The target is the peroxide stress protein YaaA from Glycomycetaceae. The site spans an exposed strand and the neighbouring helices and loops, and it is rich in lysine and arginine.

Target sequence: MLILLPPSEGKAGQGDGPPLDLGRLSSPALNPIRELLVDRLVELCADEDAAAKALKLPATQRHYVQANRALRTAPTLAAWELYNGVLYDRLGLGDLPDGEQVLIASPLWGLLRPSDRVPPYRMPMSAKLPGTETLAKLWRPAVAEVLGARDELIVDLRSGAYAQVWGPKDRGVSVRVFKEDADGKRSVVTHMAKATRGDVARALLAGGARPESAADLGDFLAGQGWKVELSEPATRSKPWLLDILNA

Starting minibinder, 91 residues: MGILTFEFGPDSDFMEDAEEYFFELLGTYDVEDESFDILAEQFDEFLSIISNGDFTEEEKEEFLETLDVLSRLLHEGDVEAAEEYLISLIQ

A model of the two together, with the target as the first chain:
């Protein structure tokens, strides 16, 4: 089983480790793109106003321009410490023995293991860096090679923004989270979706469950008390869909 | 599948939530790869236009109405109309 997680908006403000060393990151095939993006992000962030506009930073997040400028020199921390939004608060990767069954999607890094050390940063998936393709187009071939080599069940808990890079085939499961009212009307609520994804990932990793199929995953989650709907792949190139329906 | 809707929750970051909702919308209606890329680029241009505004509760509601129009068009399978609608918001 491999769990794919989104990054979080909430990040730790400071690391305590050595500076970034791309040679120590997992998935070394991603390093040419990581290096390109770091260089372009550092260059962009030399102009604070231009950077804040290109990165769509609200006033409360303008300090990330300086953090991005320092990417090569700032102290690093493990990705499981870096991401601290509601998903990661519910998940608690730091006290789980099997946290290395997780890959974290990132616009800047592509994919991270929880133990990978990176500095604090801010770059949305929609960022447009000077002289580059869109981040989705840039990452797509390299991420497809890394994840396409995996043969275990992929449990995809990423948000839709990261799915445009790569999606699992019919041996994987794309997990979606909806609020469902008494009339069966469905809505998406980001905070609830992130919290549920964190709880689901914790149930899988802490419970010792190792589902081998989409059906096993659906049965496990139903047995934990979630309302789920499982849909078969539309084609061999599409994943199973597992819908979690919260009241 | 009925028509998908969206809500802003507590502690919403408008720009991140807007982006996430848009891509959940495209994934929910299984928009084909070429149209997905076109709509994503158009939506990014739209976000760049609105990123200079205040995000009041009224502006959040107006954005949800934009998503509701897109959701209805995509539920009907009218991807071309969804593209045209986003273009009209860009200028």
């Amino acid at each position: 089983m491999l769990i794919l997680l989104p990054p979080s908006e909430g990040k730790a403000g400071q690391g305590d480790g050595p500076p970034l060393d791309l040679g120590r990151l997992s998935s070394p095939a991603l390093n040419p793109i990581r290096e390109l993006l770091v260089d372009r992000l550092v260059e962009l962030c030399a102009d604070e106003d231009a950077a804040a506009k290109a990165l769509k930073l609200p006033a409360t997040q303008r300090h990330y321009v300086q953090a991005n400028r320092a990417l090569r020199t700032a102290p690093t921390l493990a990705a499981w410490e870096l991401y601290n939004g509601v998903l990661y608060d519910r998940l608690g990767l730091g006290d789980l023995p099997d946290g290395e069954q997780v890959l974290i999607a990132s616009p800047l890094w592509g994919l991270l293991r929880p133990s990978d050390r990176v500095p604090p940063y801010r770059m949305p998936m929609s960022a447009k860096l000077p002289g580059t393709e869109t981040l989705a187009k840039l990452w797509r071939p390299a991420v497809a090679e890394v994840l396409g080599a995996r043969d275990e069940l992929i449990v995809d808990l990423r948000s839709g923004a990261y799915a445009q890079v790569w999606g699992p085939k019919d041996r994987g499961v794309s997990v979606r989270v909806f609020k469902e009212d008494a009339d069966g009307k469905r809505s998406v609520v980001t905070h609830m979706a992130k919290a549920t994804r964190g709880d689901v990932a914790r149930a899988l990793l802490a419970g010792g469950a190792r589902p081998e199929s989409a059906a096993d995953l659906g049965d496990f989650l139903a047995g934990q008390g979630w309302k789920v709907e499982l849909s078969e792949p539309a084609t061999r190139s599409k994943p199973w869909l597992l819908d979690i329906l919260n009241a | 599948m009925g028509i998908l809707t969206f809500e802003f929750g507590p502690d919403s970051d408008f720009m991140e939530d807007a982006e996430e909702y848009f891509f959940e919308l495209l994934g929910t209606y299984d928009v084909e790869d070429e149209s997905f890329d076109i709509l994503a680029e158009q939506f990014d241009e739209f976000l760049s236009i609105i990123s200079n505004g205040d995000f009041t509760e009224e502006e959040k509601e107006e954005f949800l109405e934009t998503l509701d129009v897109l959701s209805r068009l995509l539920h009907e399978g009218d991807v071309e109309a969804a593209e045209e609608y986003l273009i009209s918001l860009i200028q």

The binder's first strand pairs with the target strand around R186 and V188. Its first helix lies across target T190, K194 and G160, and its second reaches target R140 and K56. All structures and binding outcomes here come from computation, with no experimental measurement behind them. Each variant is built from, and compared with, the incumbent, the best design so far. Mutations are always in the binder.

## Variant 1

L4->Y, D13->V, E20->H and Y21->E together are predicted to impair binding severely. In the incumbent, L4 rests against target F178 and R186 through V188, D13 hydrogen-bonds to target Q61, E20 pairs with target K194, and Y21 contacts target V188 and T190. The variant cannot be placed reliably on the target, so its contacts are unknown and no single mutation can be blamed.

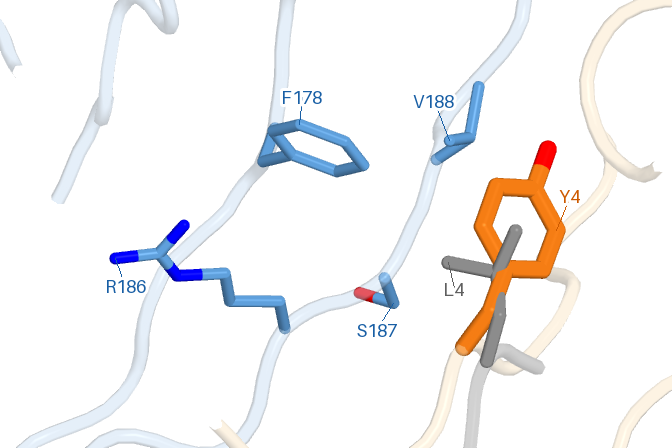
L4->Y beside target F178, R186, S187 and V188, with the old side chain gray, the new one orange and target residues blue. These views use one predicted model apiece and draw its polar contacts as dashes; only those that persist from model to model count as bonds in the text.

## Variant 2

F23->Y leaves predicted binding about the same. Either ring lies against target G160, A161 and Q164, so the added hydroxyl appears to contribute little. The starting design remains the incumbent.

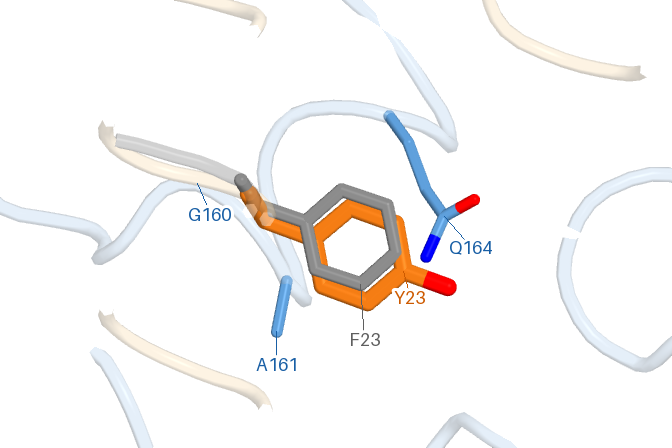
F23->Y with target G160, A161 and Q164.

## Variant 3

T28->K is expected to reduce affinity. Threonine only grazes target R176 and F178, whereas lysine brings a positive charge close to that arginine. Repulsion is a plausible cause, and the strand pairing also loosens: binder T5 loses its backbone-to-backbone hydrogen bond with target R186.

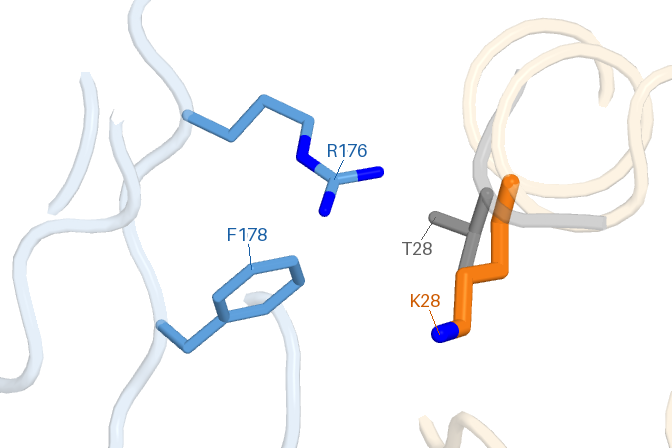
T28->K near target R176 and F178.

## Variant 4

The combination of I3->P, F23->Y, D33->L and F63->V is predicted to improve binding, and all four mutations carry forward. On the second helix, D33 has no lasting contact, but L33 settles against target R140, whose long side chain offers some nonpolar surface. Y23 stays on target G160 and A161, while P3 and V63 make no consistent target contact.

Elsewhere, binder D37, E41 and D54 gain contacts with target Q164, T134 and P58, respectively. The leucine is an appealing explanation, but its effect is not isolated.

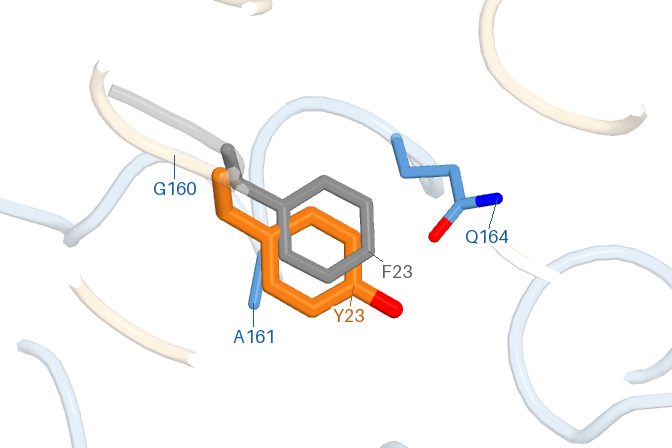
F23->Y, one of the four mutations, with target G160, A161 and Q164.

## Variant 5

With E16->Y, expected affinity is essentially unchanged, and the incumbent stays. The glutamate sits near the like charge of target E9 but also forms a salt bridge with target K194. Tyrosine still touches target E9 and removes both charge interactions, which may cancel out.

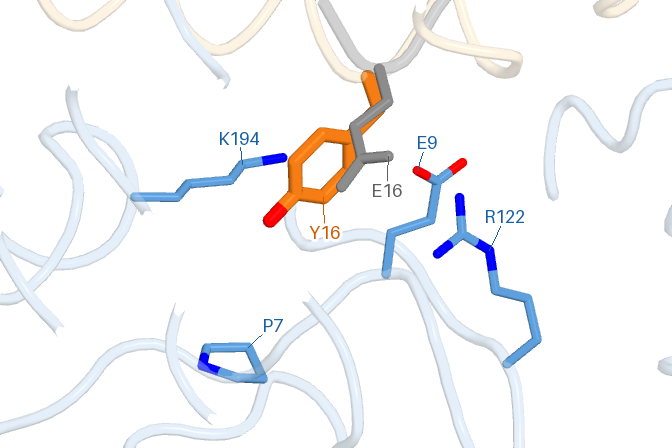
E16->Y among target P7, E9, R122 and K194.

## Variant 6

F6->W, D13->E, N52->Q and D54->H are jointly predicted to impair binding. Although larger than phenylalanine, W6 only brushes target V188. The hydrogen bond from position 13 moves from target Q61 to T60, and Q52 loses the faint contacts of N52. H54 gives up the aspartate's contact with target P58 and its hydrogen bond to the backbone of target A59. Any of these changes could contribute.

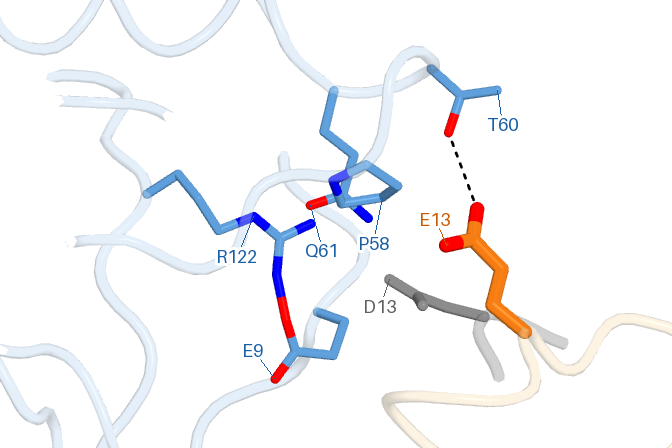
D13->E with target E9, P58, T60, Q61 and R122.

## Variant 7

On its own, D54->M is expected to reduce affinity. Methionine keeps neither contact with target P58 and A59. A short carboxylate is well suited to accepting a backbone hydrogen bond, so aspartate probably tethers this binder loop in a way that a flexible, nonpolar side chain cannot.

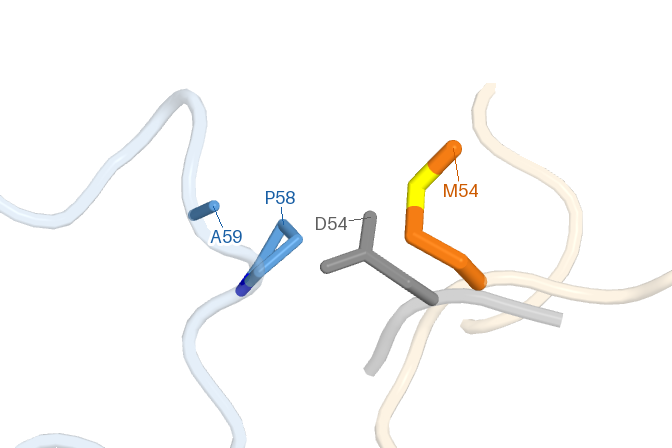
D54->M beside target P58 and A59.

## Variant 8

G27->V is expected to enhance affinity, and this variant becomes the incumbent. Glycine makes no lasting contact, while valine reaches target G160. Because that target residue has no side chain, it leaves exposed backbone that a small hydrophobic group can cover. This fit likely helps, as may a new salt bridge between binder E32 and target K238.

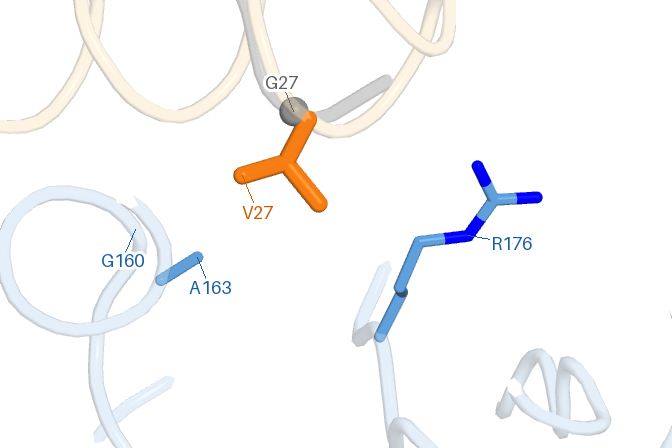
G27->V with target G160, A163 and R176.

## Variant 9

The reversion Y23->F makes little difference to predicted binding, so Y23 stays. Both rings cover target G160 and A161. As in variant 2, the hydroxyl looks dispensable, which suggests that the gain in variant 4 comes from among its other mutations.

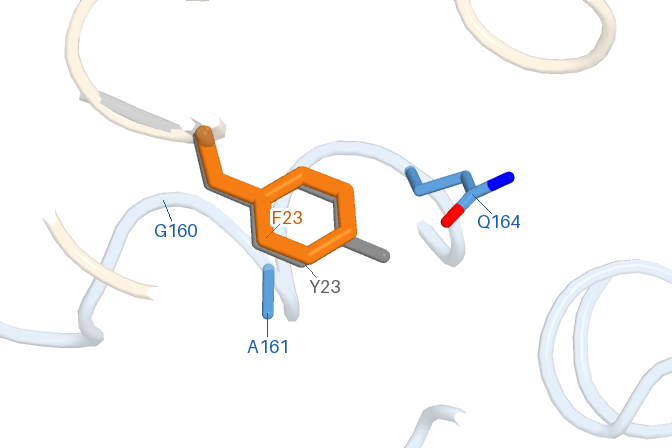
Y23->F against target G160, A161 and Q164.

## Variant 10

Expected affinity holds roughly level with F36->S, and the mutation is not kept. Phenylalanine leans on target Q164, which serine scarcely reaches. Binder Y23 picks up a contact with that glutamine, perhaps compensating for the missing ring.

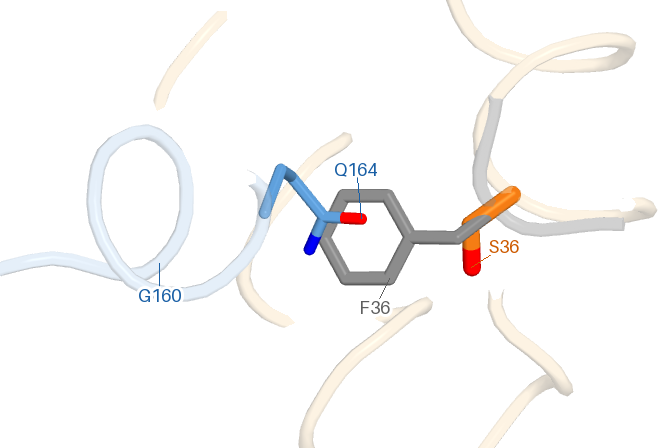
F36->S near target G160 and Q164.

## Variant 11

Y23->R is predicted to leave binding much as it is, and the incumbent stands. Arginine lies on target G160 and A161 just as tyrosine does, although binder E16 and E20 lose their salt bridges with target K194 and find other partners. A long side chain can apparently stand in for a ring here.

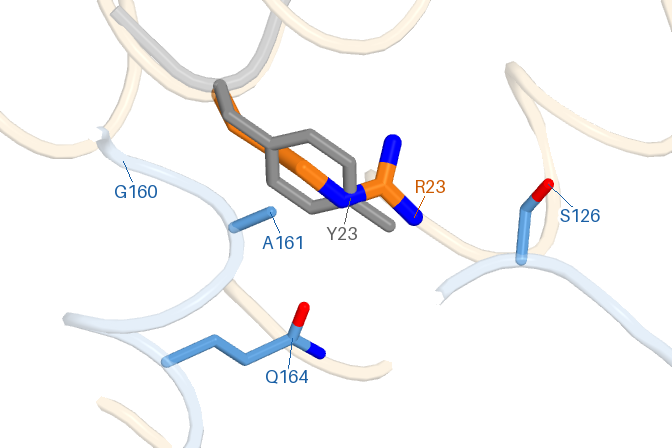
Y23->R with target S126, G160, A161 and Q164.

## Variant 12

F8->Y is predicted to improve binding and is carried forward. Phenylalanine has no persistent target contact, and tyrosine only skims target T190, which explains little by itself. However, neighbouring binder E7 gains a backbone hydrogen bond with target T190. The benefit may therefore be indirect, through longer strand pairing, though that bond also appears in variants 6 and 10 without a net gain.

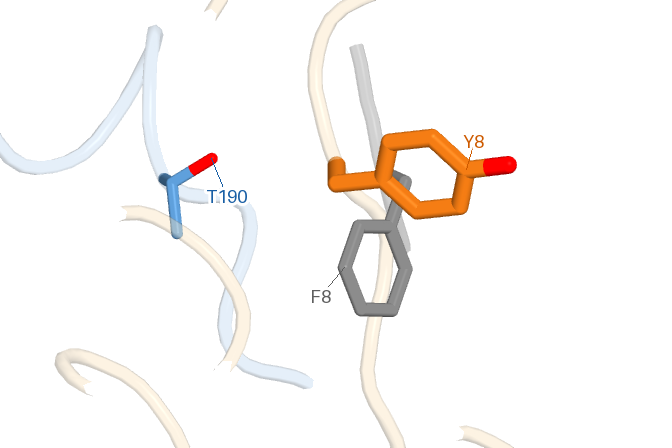
F8->Y beside target T190.

## Variant 13

Together, L4->F, F6->V, V27->I and D54->A are expected to reduce affinity sharply. Position 4 trades target F178 for V188, position 6 remains marginal, and I27 touches target A163 as well as G160. A54 loses the hold on target P58 and A59, and the backbone bond between binder E7 and target T190 disappears. Losing D54 fits variant 7, but each mutation's share is unknown.

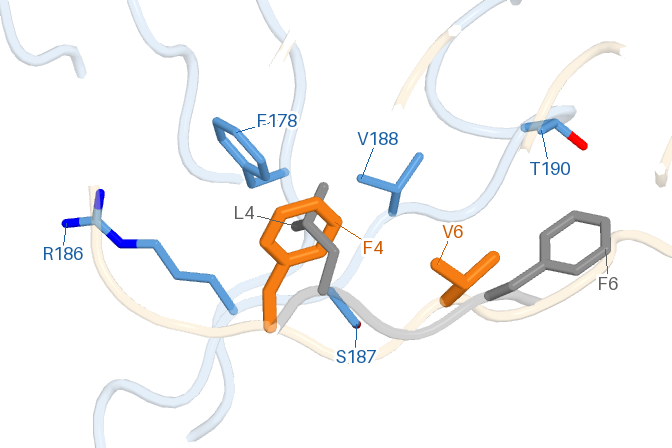
L4->F and F6->V with target F178, R186, S187, V188 and T190.

## Variant 14

D30->Q is predicted to impair binding. The loop aspartate forms a salt bridge with target K238, whereas neutral glutamine makes only glancing contact with target A234, K238 and L241. The lost charge pair is the likeliest cause, although binder E7 also loses its backbone bond with target T190.

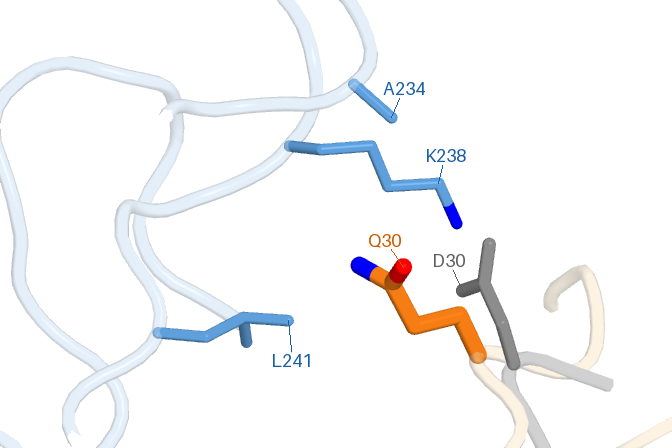
D30->Q near target A234, K238 and L241.

## Variant 15

Combining E16->K, Y21->L, Y23->N and E41->T is expected to reduce affinity. The first three positions keep their partners: K16 touches target E9, L21 touches target V188 and now T190, and N23 touches target G160 and A161. T41, however, loses the glutamate's contact with target T134 and its salt bridge with target K137. Binder T5 also loses a backbone bond with target R186. These losses may matter, but the four mutations cannot be separated.

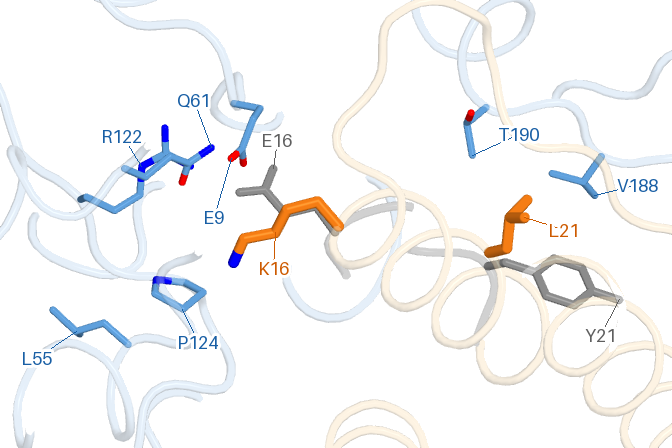
E16->K and Y21->L with target residues including E9, R122, V188 and T190.

## Variant 16

E20->D has no clear effect on predicted binding and is not adopted. The shorter acid no longer rests on target T190 but keeps the salt bridge with target K194, suggesting that side-chain length matters little here.

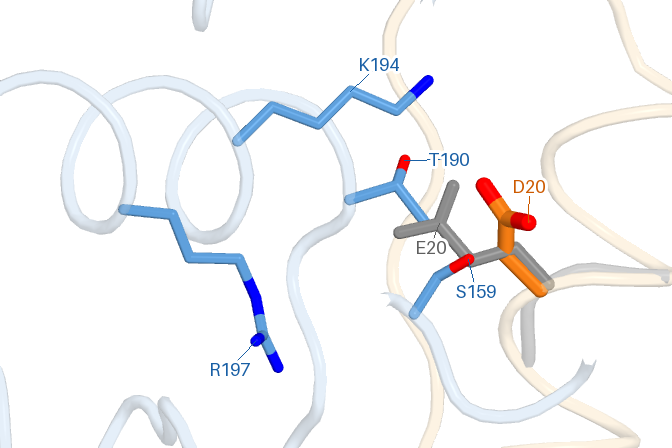
E20->D with target S159, T190, K194 and R197.

## What the target wants

The best design overall is variant 12, which is predicted to bind far better than the start. It carries I3->P, F8->Y, F23->Y, G27->V, D33->L and F63->V.

Final sequence: MGPLTFEYGPDSDFMEDAEEYFYELLVTYDVELESFDILAEQFDEFLSIISNGDFTEEEKEEVLETLDVLSRLLHEGDVEAAEEYLISLIQ

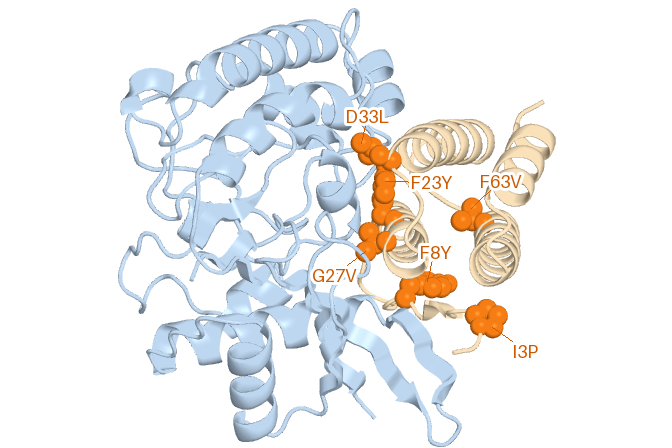
The final complex, with the target pale blue, the binder pale orange and side chains that differ from the start as orange spheres.

The predictions favor a binder strand whose T5 and E7 backbones pair with target R186, V188 and T190, followed by tyrosine at position 8. Binder L4 and Y21 supply hydrophobic contacts with the same target strand, though neither is tested alone. Over target G160, valine at position 27 is preferred to glycine. Nearby positions are more tolerant: 23 accepts phenylalanine, tyrosine or arginine, and 36 accepts serine.

Around this centre, the predictions favor acidic side chains. The clearest cases are binder D30, paired with target K238, and binder D54, bonded to the backbone of target A59. Binder D17, E20, E24, D37, E41, D44 and E45 also meet target lysines and arginines in the model, and either acid serves at position 20. The changes to avoid are a positive charge at position 28 beside target R176, replacement of the aspartates at 30 and 54, and mutations that shorten the strand pairing.